Scientist: How does a binder cover a site that combines an acidic helix, strands of mixed charge and loops with exposed hydrophobic side chains? The target is a bacterial HicB family antitoxin from a type II toxin-antitoxin system.

Its sequence is: MMEYKGYVAAIEFDDSVDRLHGRVVNSGPYPIATFEATDVDGIRLEFQRSIDEYLASCKEDGVEPRKPFSGTLNLRLGPDLHQRAALSASARGMSLNSWIKLAVEEAMPGTGAAAAAPACHDVRPRSPSHKRRRPSRGR

The starting minibinder, 94 residues long, is: MMRFEKFRLRRRENGAAAGRTRVRLEDGSIVPTNIFAAPHKGKIYYRFELFNERDRSSFEAIREVPGDGEFTEEDVLEALESAVREFLREKRRR

Modelled complex:
């Protein structure tokens, strides 16, 4: 994935138009930009251009741009919880960071029951439906 | 009735366009929308992504329209209006 000014984009090949298709994936509830190009240098340029155009339009409209989610944050756990989390991570042979990430994943809606699945490495999101979203919902 | 606010369409040298708008529905609600259009094999291919901020869901509408590979902003908005009307019909069935 590409990064520019804190925004991260996922790129995929769109066979229907024979182009690379990019989407910002860390801008909150929806992508603040989508963009396309025919090669790697082009898609990188279009990504940067689309972000700069988004920021410029926010300034023109007097609105705050949607903040990118970096995946990095500071936590204030307090001494007791910090120690208990560290001991729990150590007991599992994990870093504290990895243990916390796992705990957050377990707390997310719809993931708690799936955590018992036997094939642990197959929980990747398969969100892109190659069925074109149920033909535009009867469209 | 339905209005397309802050409509922006950026054209590229290869005939494609990308853009965005805010669709104001009759009930006053706003639907942020991403727009893509491109000529493809004697047709105009459109992709519209309509977003719902409250439930983080999206509705994607894809259209192919016969054409000679050129389209105006008016053509884009006409296709989008059609897609939004279809979305609203599907929504009412719930």
């Amino acid at each position: 994935m590409m990064e520019y000014k804190g925004y991260v984009a996922a790129i995929e090949f769109d066979d229907s138009v024979d182009r690379l298709h990019g989407r910002v994936v860390n801008s909150g509830p929806y992508p603040i930009a989508t963009f396309e190009a025919t090669d790697v240098d082009g898609i990188r340029l279009e990504f940067q251009r689309s972000i700069d155009e988004y920021l410029a339009s926010c300034k023109e409209d007097g609105v705050e741009p949607r903040k990118p989610f970096s995946g990095t944050l500071n936590l204030r756990l307090g001494p007791d919880l910090h120690q208990r989390a560290a001991l729990s991570a150590s007991a599992r042979g994990m870093s504290l960071n990895s243990w916390i990430k796992l705990a957050v994943e377990e707390a997310m809606p719809g993931t708690g029951a799936a955590a018992a699945a036997p094939a642990c490495h197959d929980v990747r999101p398969r969100s892109p439906s190659h069925k074109r979203r149920r033909p535009s919902r009867g469209r | 009735m339905m209005r397309f606010e802050k409509f922006r369409l950026r054209r590229r040298e290869n005939g494609a366009a990308a853009g965005r708008t805010r669709v104001r529905l009759e009930d006053g609600s706003i639907v942020p929308t991403n727009i893509f259009a491109a000529p493809h094999k004697g047709k105009i291919y459109y992709r519209f992504e309509l977003f719902n901020e409250r439930d983080r869901s999206s509705f994607e509408a894809i259209r192919e329209v016969p054409g000679d590979g050129e389209f105006t902003e008016e053509d884009v908005l006409e296709a989008l209006e059609s897609a939004v009307r279809e979305f609203l019909r599907e929504k009412r069935r719930r």

Colleague: By matching each patch with suitable chemistry. All structures and binding effects here come from computer modelling, not measurement.

Scientist: Binder Glu49 forms a salt bridge with target Arg23. What does Glu49Asp do?

Colleague: Predicted binding is unchanged. The shorter acid trades that bridge for packing and a hydrogen bond with target Thr34, apparently an even exchange. Only improvements enter the parent sequence, the best design so far, so Glu49 stays.

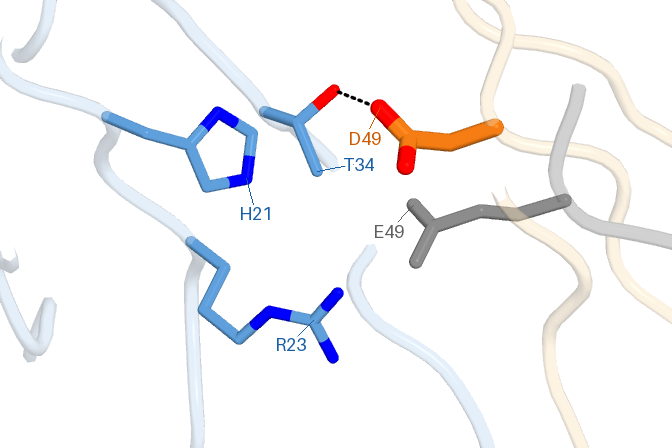
Glu49Asp, with the old side chain gray, the new one orange, and target His21, Arg23 and Thr34 blue. Here and below, any dashes link polar atoms that lie close in one sampled model; the discussion ignores those that don't recur across predictions.

Scientist: What about Ala38Glu with Phe59Lys? Ala38 grazes target Arg19, and Phe59 has no lasting target contact.

Colleague: The pair is predicted to be harmful. Glu38 gains a salt bridge with Arg19 and Lys59 finds no partner, but the binder shifts and its Lys6 loses target Asp61. Neither substitution can be blamed alone.

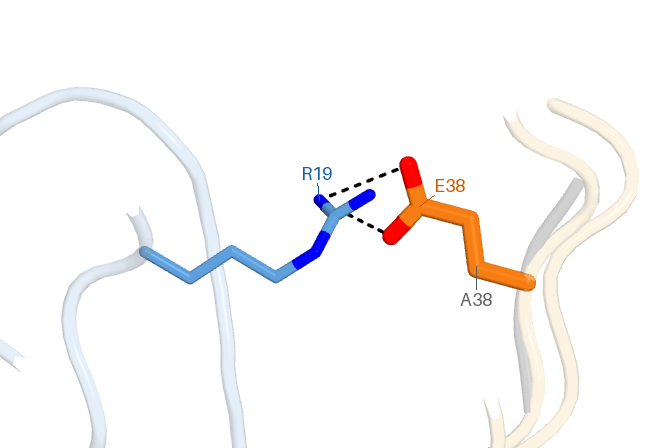
Ala38Glu near target Arg19, with the old binder overlaid on the new pose.

Scientist: Binder Phe51 rests against target Tyr30 and Pro31. How does Phe51Ile fare?

Colleague: It is predicted to bind worse. The pose moves, and isoleucine reaches only Tyr30. A flat ring probably covers this loop better than a branched chain.

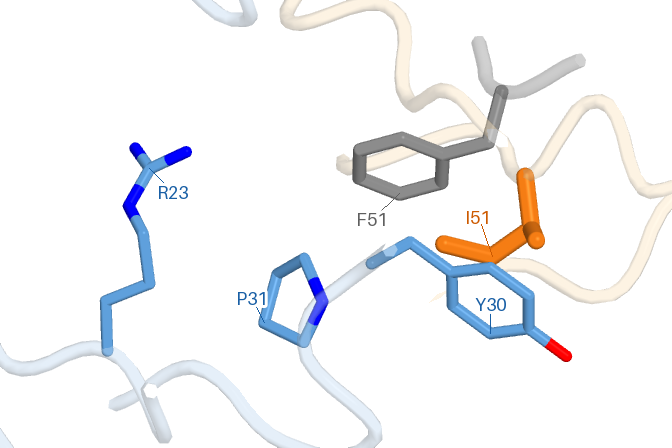
Phe51Ile beside target Arg23, Tyr30 and Pro31.

Scientist: Binder Arg12 bridges target Glu46 and Glu53, close to target Arg49. And Arg12Glu?

Colleague: Predicted binding is reduced. Both bridges go, the binder moves, and Glu12 sits near the like charge of Glu46. This part of the helix seems to prefer a positive partner.

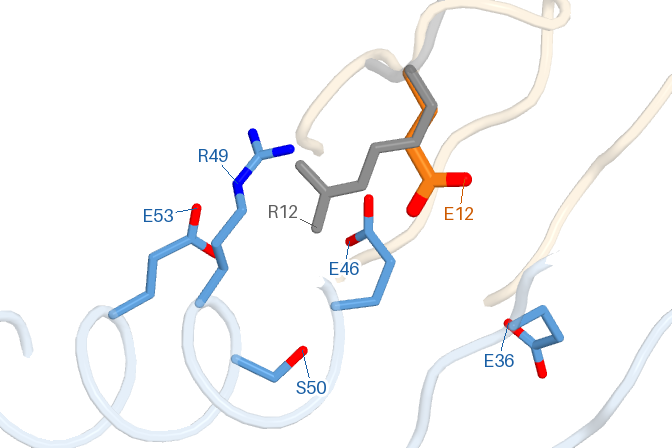
Arg12Glu facing target Glu46, Arg49 and Glu53.

Scientist: Binder Phe36 lies against target Glu36. What comes of Phe36Met?

Colleague: It is predicted to be helpful and joins the parent sequence. Methionine keeps that contact, while a shift lets the backbone of binder Pro39 hydrogen-bond to target Arg19. A flexible side chain may let the strands settle together more easily.

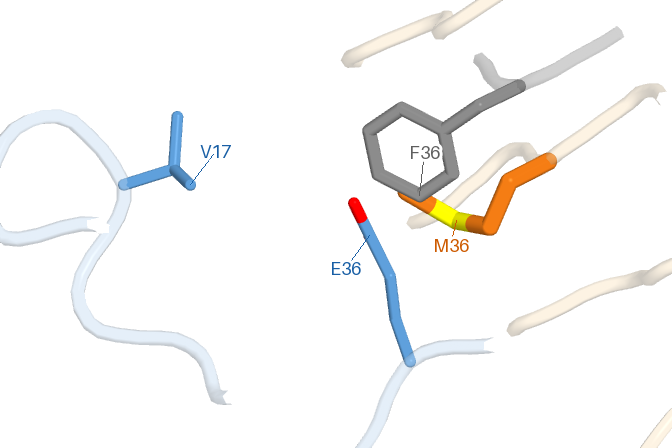
Phe36Met with target Val17 and Glu36.

Scientist: Binder Tyr45 now touches target Val17 and Glu36, hydrogen-bonding to the latter. What about Tyr45Arg?

Colleague: That variant is predicted to bind worse. Arginine keeps Val17 and forms salt bridges with target Asp14 and Glu36, so the contacts alone don't explain it. Perhaps the new bridges fail to repay the cost of stripping water from the charges.

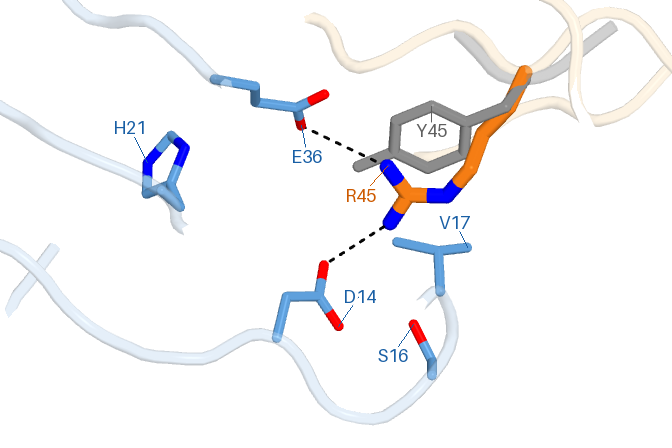
Tyr45Arg among target Asp14, Val17 and Glu36.

Scientist: And Lys6Asn, where the lysine pairs with target Asp61?

Colleague: The substitution is predicted to be harmful. Asparagine hardly reaches Asp61, and in the shifted pose binder Arg12 loses its bridge to target Glu53. New contacts elsewhere apparently don't compensate for the shorter, neutral side chain.

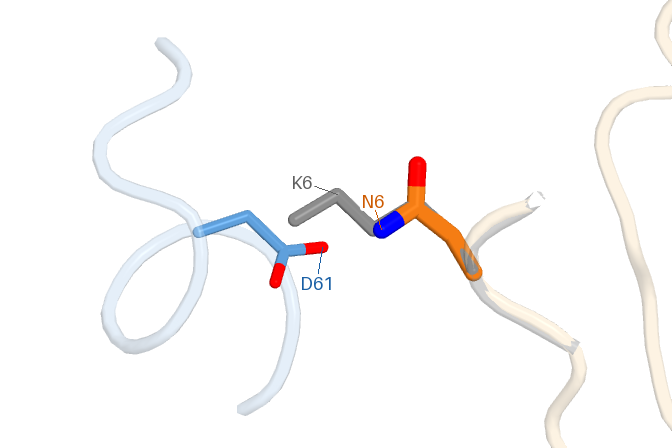
Lys6Asn near target Asp61, with the old binder overlaid on the new pose.

Scientist: Binder Glu49 still bridges target Arg23. What does Glu49Phe do?

Colleague: Predicted binding is improved, and Phe49 is carried forward. The ring lies against target Arg23, Tyr30 and Pro31, suggesting that this patch rewards burial more than charge pairing. The pose also adjusts, bringing binder Arg10 to target Glu46 and Ser50.

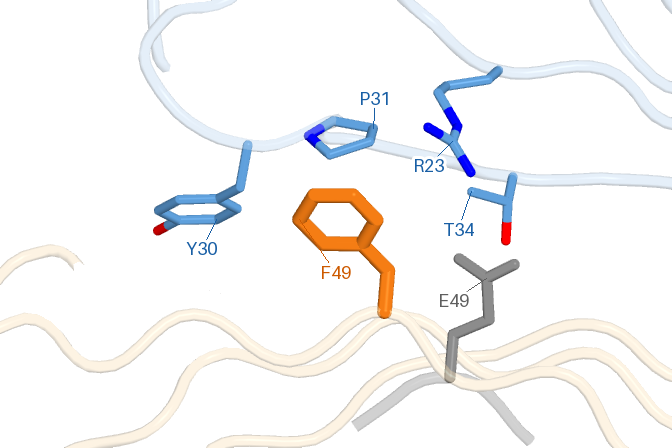
Glu49Phe with target Arg23, Tyr30, Pro31 and Thr34.

Scientist: Binder His40 touches target Val17 and hydrogen-bonds to the backbone there and at Ser16. How about His40Val?

Colleague: It is predicted to be harmless, without any gain, so His40 stays. Valine keeps only the Val17 packing. The hydrogen bonds may add little because water can replace them.

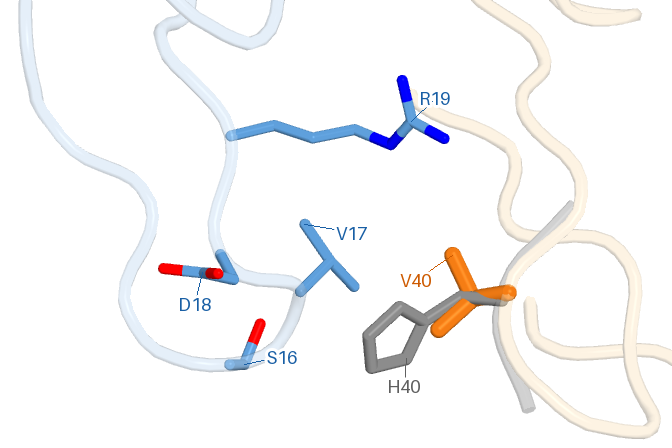
His40Val beside target Ser16, Val17, Asp18 and Arg19.

Scientist: The binder's own Glu53, in a loop, just brushes target Tyr30. And Glu53Met?

Colleague: Predicted binding is about the same. Methionine also only brushes Tyr30, probably burying little. The pose shifts and contacts along the target helix rearrange, with no net benefit.

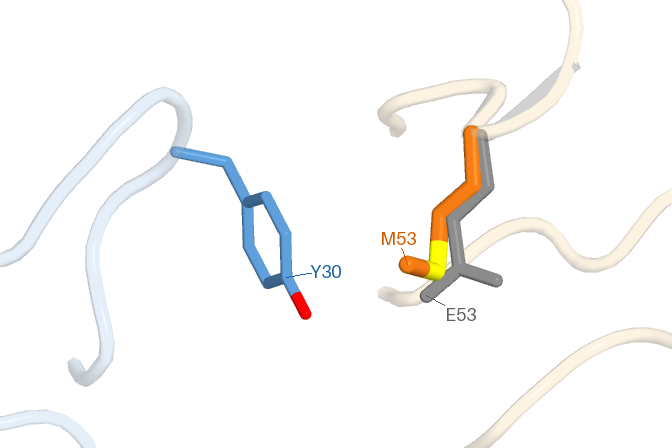
Glu53Met near target Tyr30, with the old binder overlaid on the new pose.

Scientist: Binder Phe51 now sits against target Pro29 and Tyr30. What about Phe51Tyr?

Colleague: This one is predicted to be harmless, and the parent sequence stands. Tyrosine keeps both contacts. Taken with the isoleucine variant, that suggests the ring matters and the hydroxyl adds little.

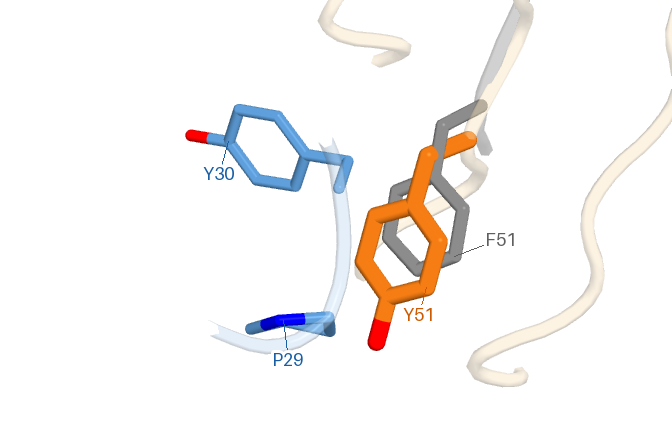
Phe51Tyr with target Pro29 and Tyr30.

Scientist: Binder Arg8 lies along target Ser57 and bridges target Glu60 and Asp61. How does Arg8Ala fare?

Colleague: It is predicted to bind far worse. Alanine makes no stable contact, the binder shifts, and its Tyr45 loses a hydrogen bond to target Asp14. Arginine's reach and charge likely anchor this end of the helix.

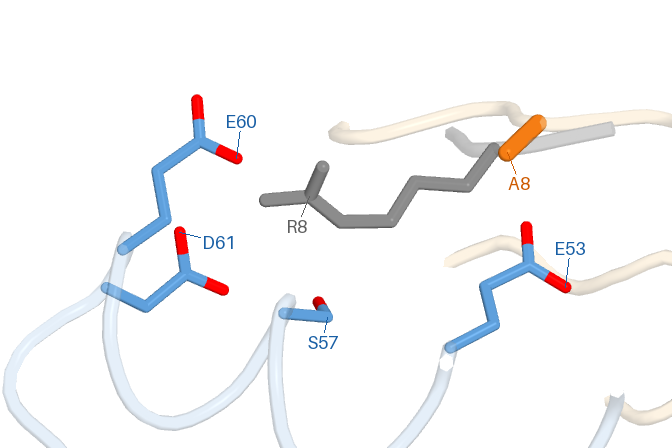
Arg8Ala facing target Glu53, Ser57, Glu60 and Asp61.

Scientist: What about Arg10His with Glu64Phe? Arg10 bridges target Glu46 and hydrogen-bonds to target Ser50, near target Arg49. Glu64 has no regular partner on the target.

Colleague: Together they are predicted to be helpful, and both enter the parent sequence. His10 rests on target Glu53, Phe64 meets target Val17, and binder Arg12 regains its bridge to target Glu53 as the pose moves. Less crowding of positive charge or more hydrophobic burial could explain it, but no variant separates the two substitutions.

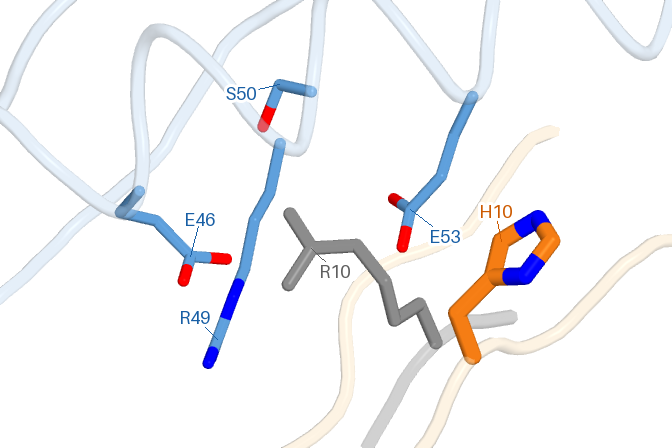
Arg10His with target Glu46, Arg49, Ser50 and Glu53.

Scientist: Binder Arg12 now bridges target Glu46 and Glu53 and leans on target Arg49. And Arg12Phe?

Colleague: Predicted binding is greatly reduced. The ring touches Glu46 and Arg49 but cannot form salt bridges, and in the altered pose binder Arg20 loses its hydrogen bond to the backbone of target Ile32. As with glutamate here, losing the positive charge is the likely cost.

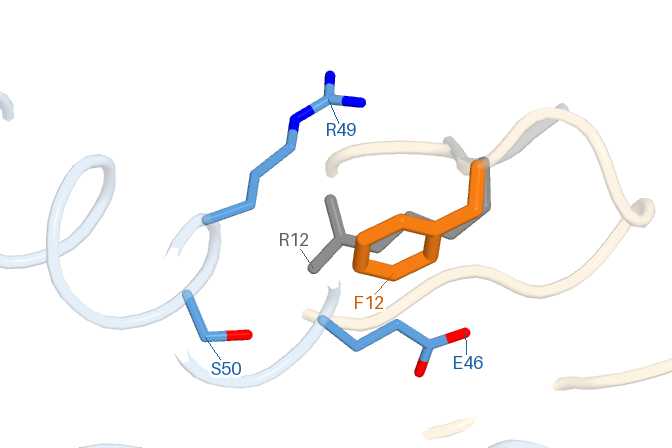
Arg12Phe near target Glu46, Arg49 and Ser50, with the old binder overlaid on the new pose.

Scientist: Arg94, at the binder's C-terminus, makes no persistent target contact. What does Arg94Asn do?

Colleague: It leaves predicted binding unchanged. Asparagine finds no partner either, as expected outside the interface.

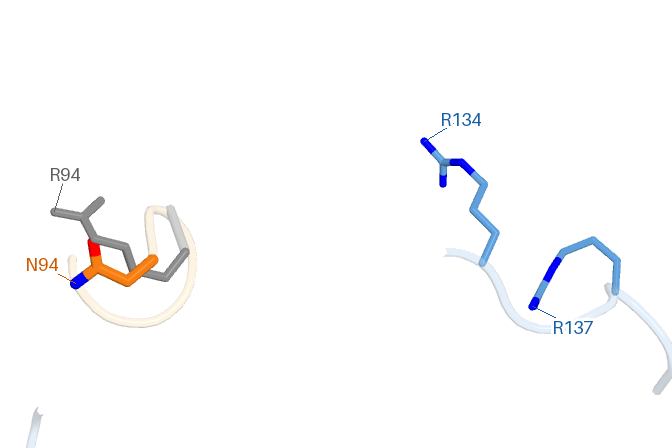
Arg94Asn with target Arg134 and Arg137.

Scientist: Binder Phe49 currently contacts target Arg23 and Pro31. How about Phe49Tyr?

Colleague: The variant is predicted to bind about as well, so Phe49 stays. Tyrosine covers the same residues, and either ring seems to suit the patch.

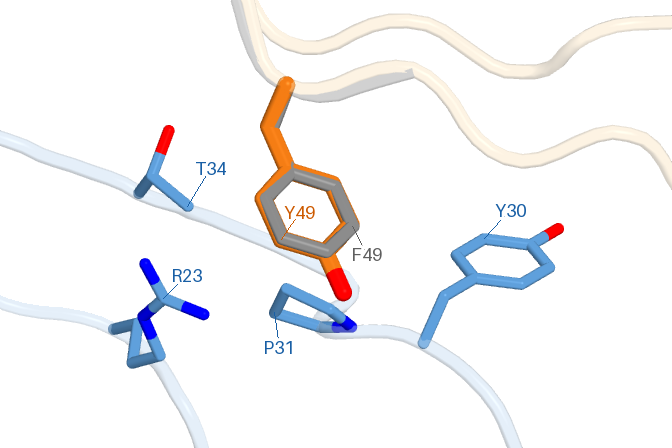
Phe49Tyr beside target Arg23, Tyr30, Pro31 and Thr34.

Scientist: And Arg56Gly, where the arginine skims target Pro29?

Colleague: It is predicted to be harmless but isn't kept. Glycine loses that marginal contact, which presumably contributes little.

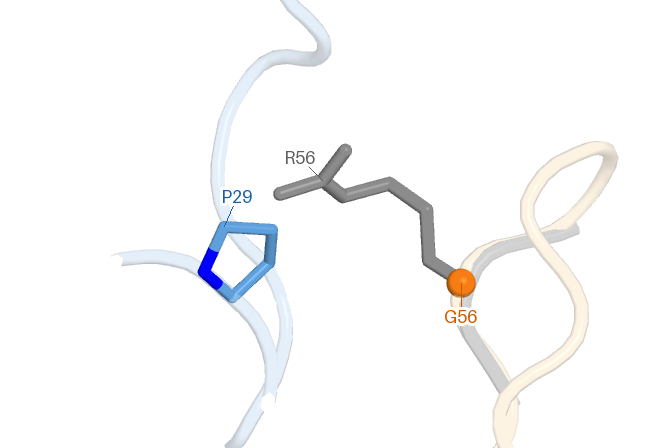
Arg56Gly near target Pro29.

Scientist: Binder Arg94 still lacks a target partner. What about Arg94Leu?

Colleague: Predicted binding is unchanged. Leucine doesn't engage the target either, so this position seems indifferent to charged, polar or hydrophobic side chains.

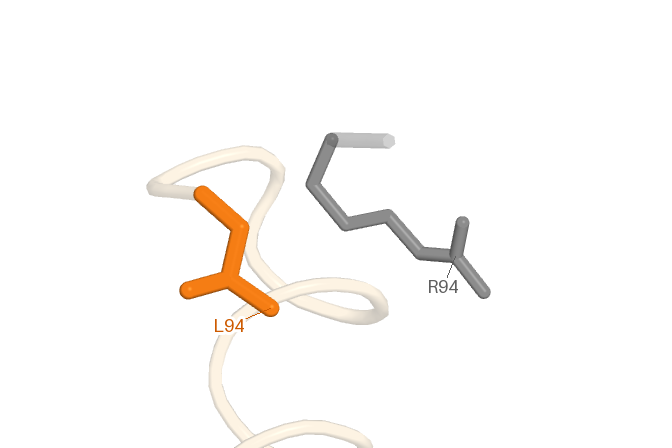
Arg94Leu, with the old binder overlaid on the new pose and no target residue close enough to draw.

Scientist: Which design is best overall?

Colleague: The one carrying Arg10His, Phe36Met, Glu49Phe and Glu64Phe. It is predicted to bind far better than the start, with a confidently modelled interface.

Its sequence is: MMRFEKFRLHRRENGAAAGRTRVRLEDGSIVPTNIMAAPHKGKIYYRFFLFNERDRSSFEAIRFVPGDGEFTEEDVLEALESAVREFLREKRRR

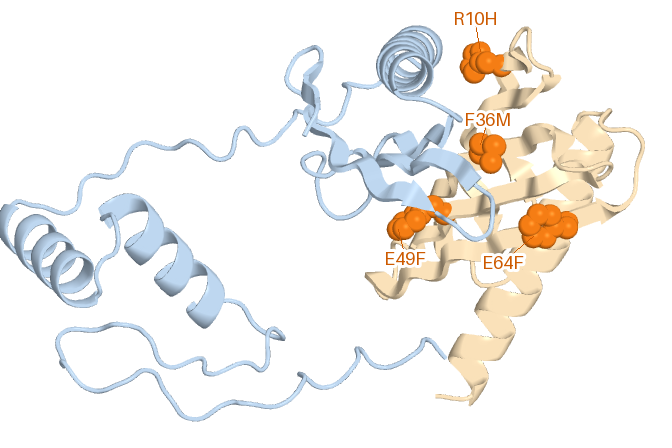
The final complex, with the target pale blue, the binder pale orange, and side chains that differ from the start as orange spheres.

Scientist: So what does this target want from a binder?

Colleague: The predictions favor long, positive side chains along its acidic helix. Above all, that means binder Arg8 facing target Glu60 and Asp61, and binder Arg12 facing target Glu46 and Glu53, with support from binder Lys6.

They also favor aromatic rings, phenylalanine or tyrosine, at binder positions 49 and 51, covering target Arg23 and the loop from Pro29 to Pro31. Beside target Glu36, they prefer methionine to phenylalanine at binder position 36, and tyrosine to arginine at 45. Binder His10 and Phe64 are favored as a pair, while binder positions 40, 53, 56 and 94 tolerate the substitutions tried.

Avoid removing or reversing the anchoring charges, or trading the ring at 51 for a branched chain. And don't assume that a new salt bridge helps, since the variants carrying binder Glu38 or Arg45 gain charge pairs yet are predicted to bind worse.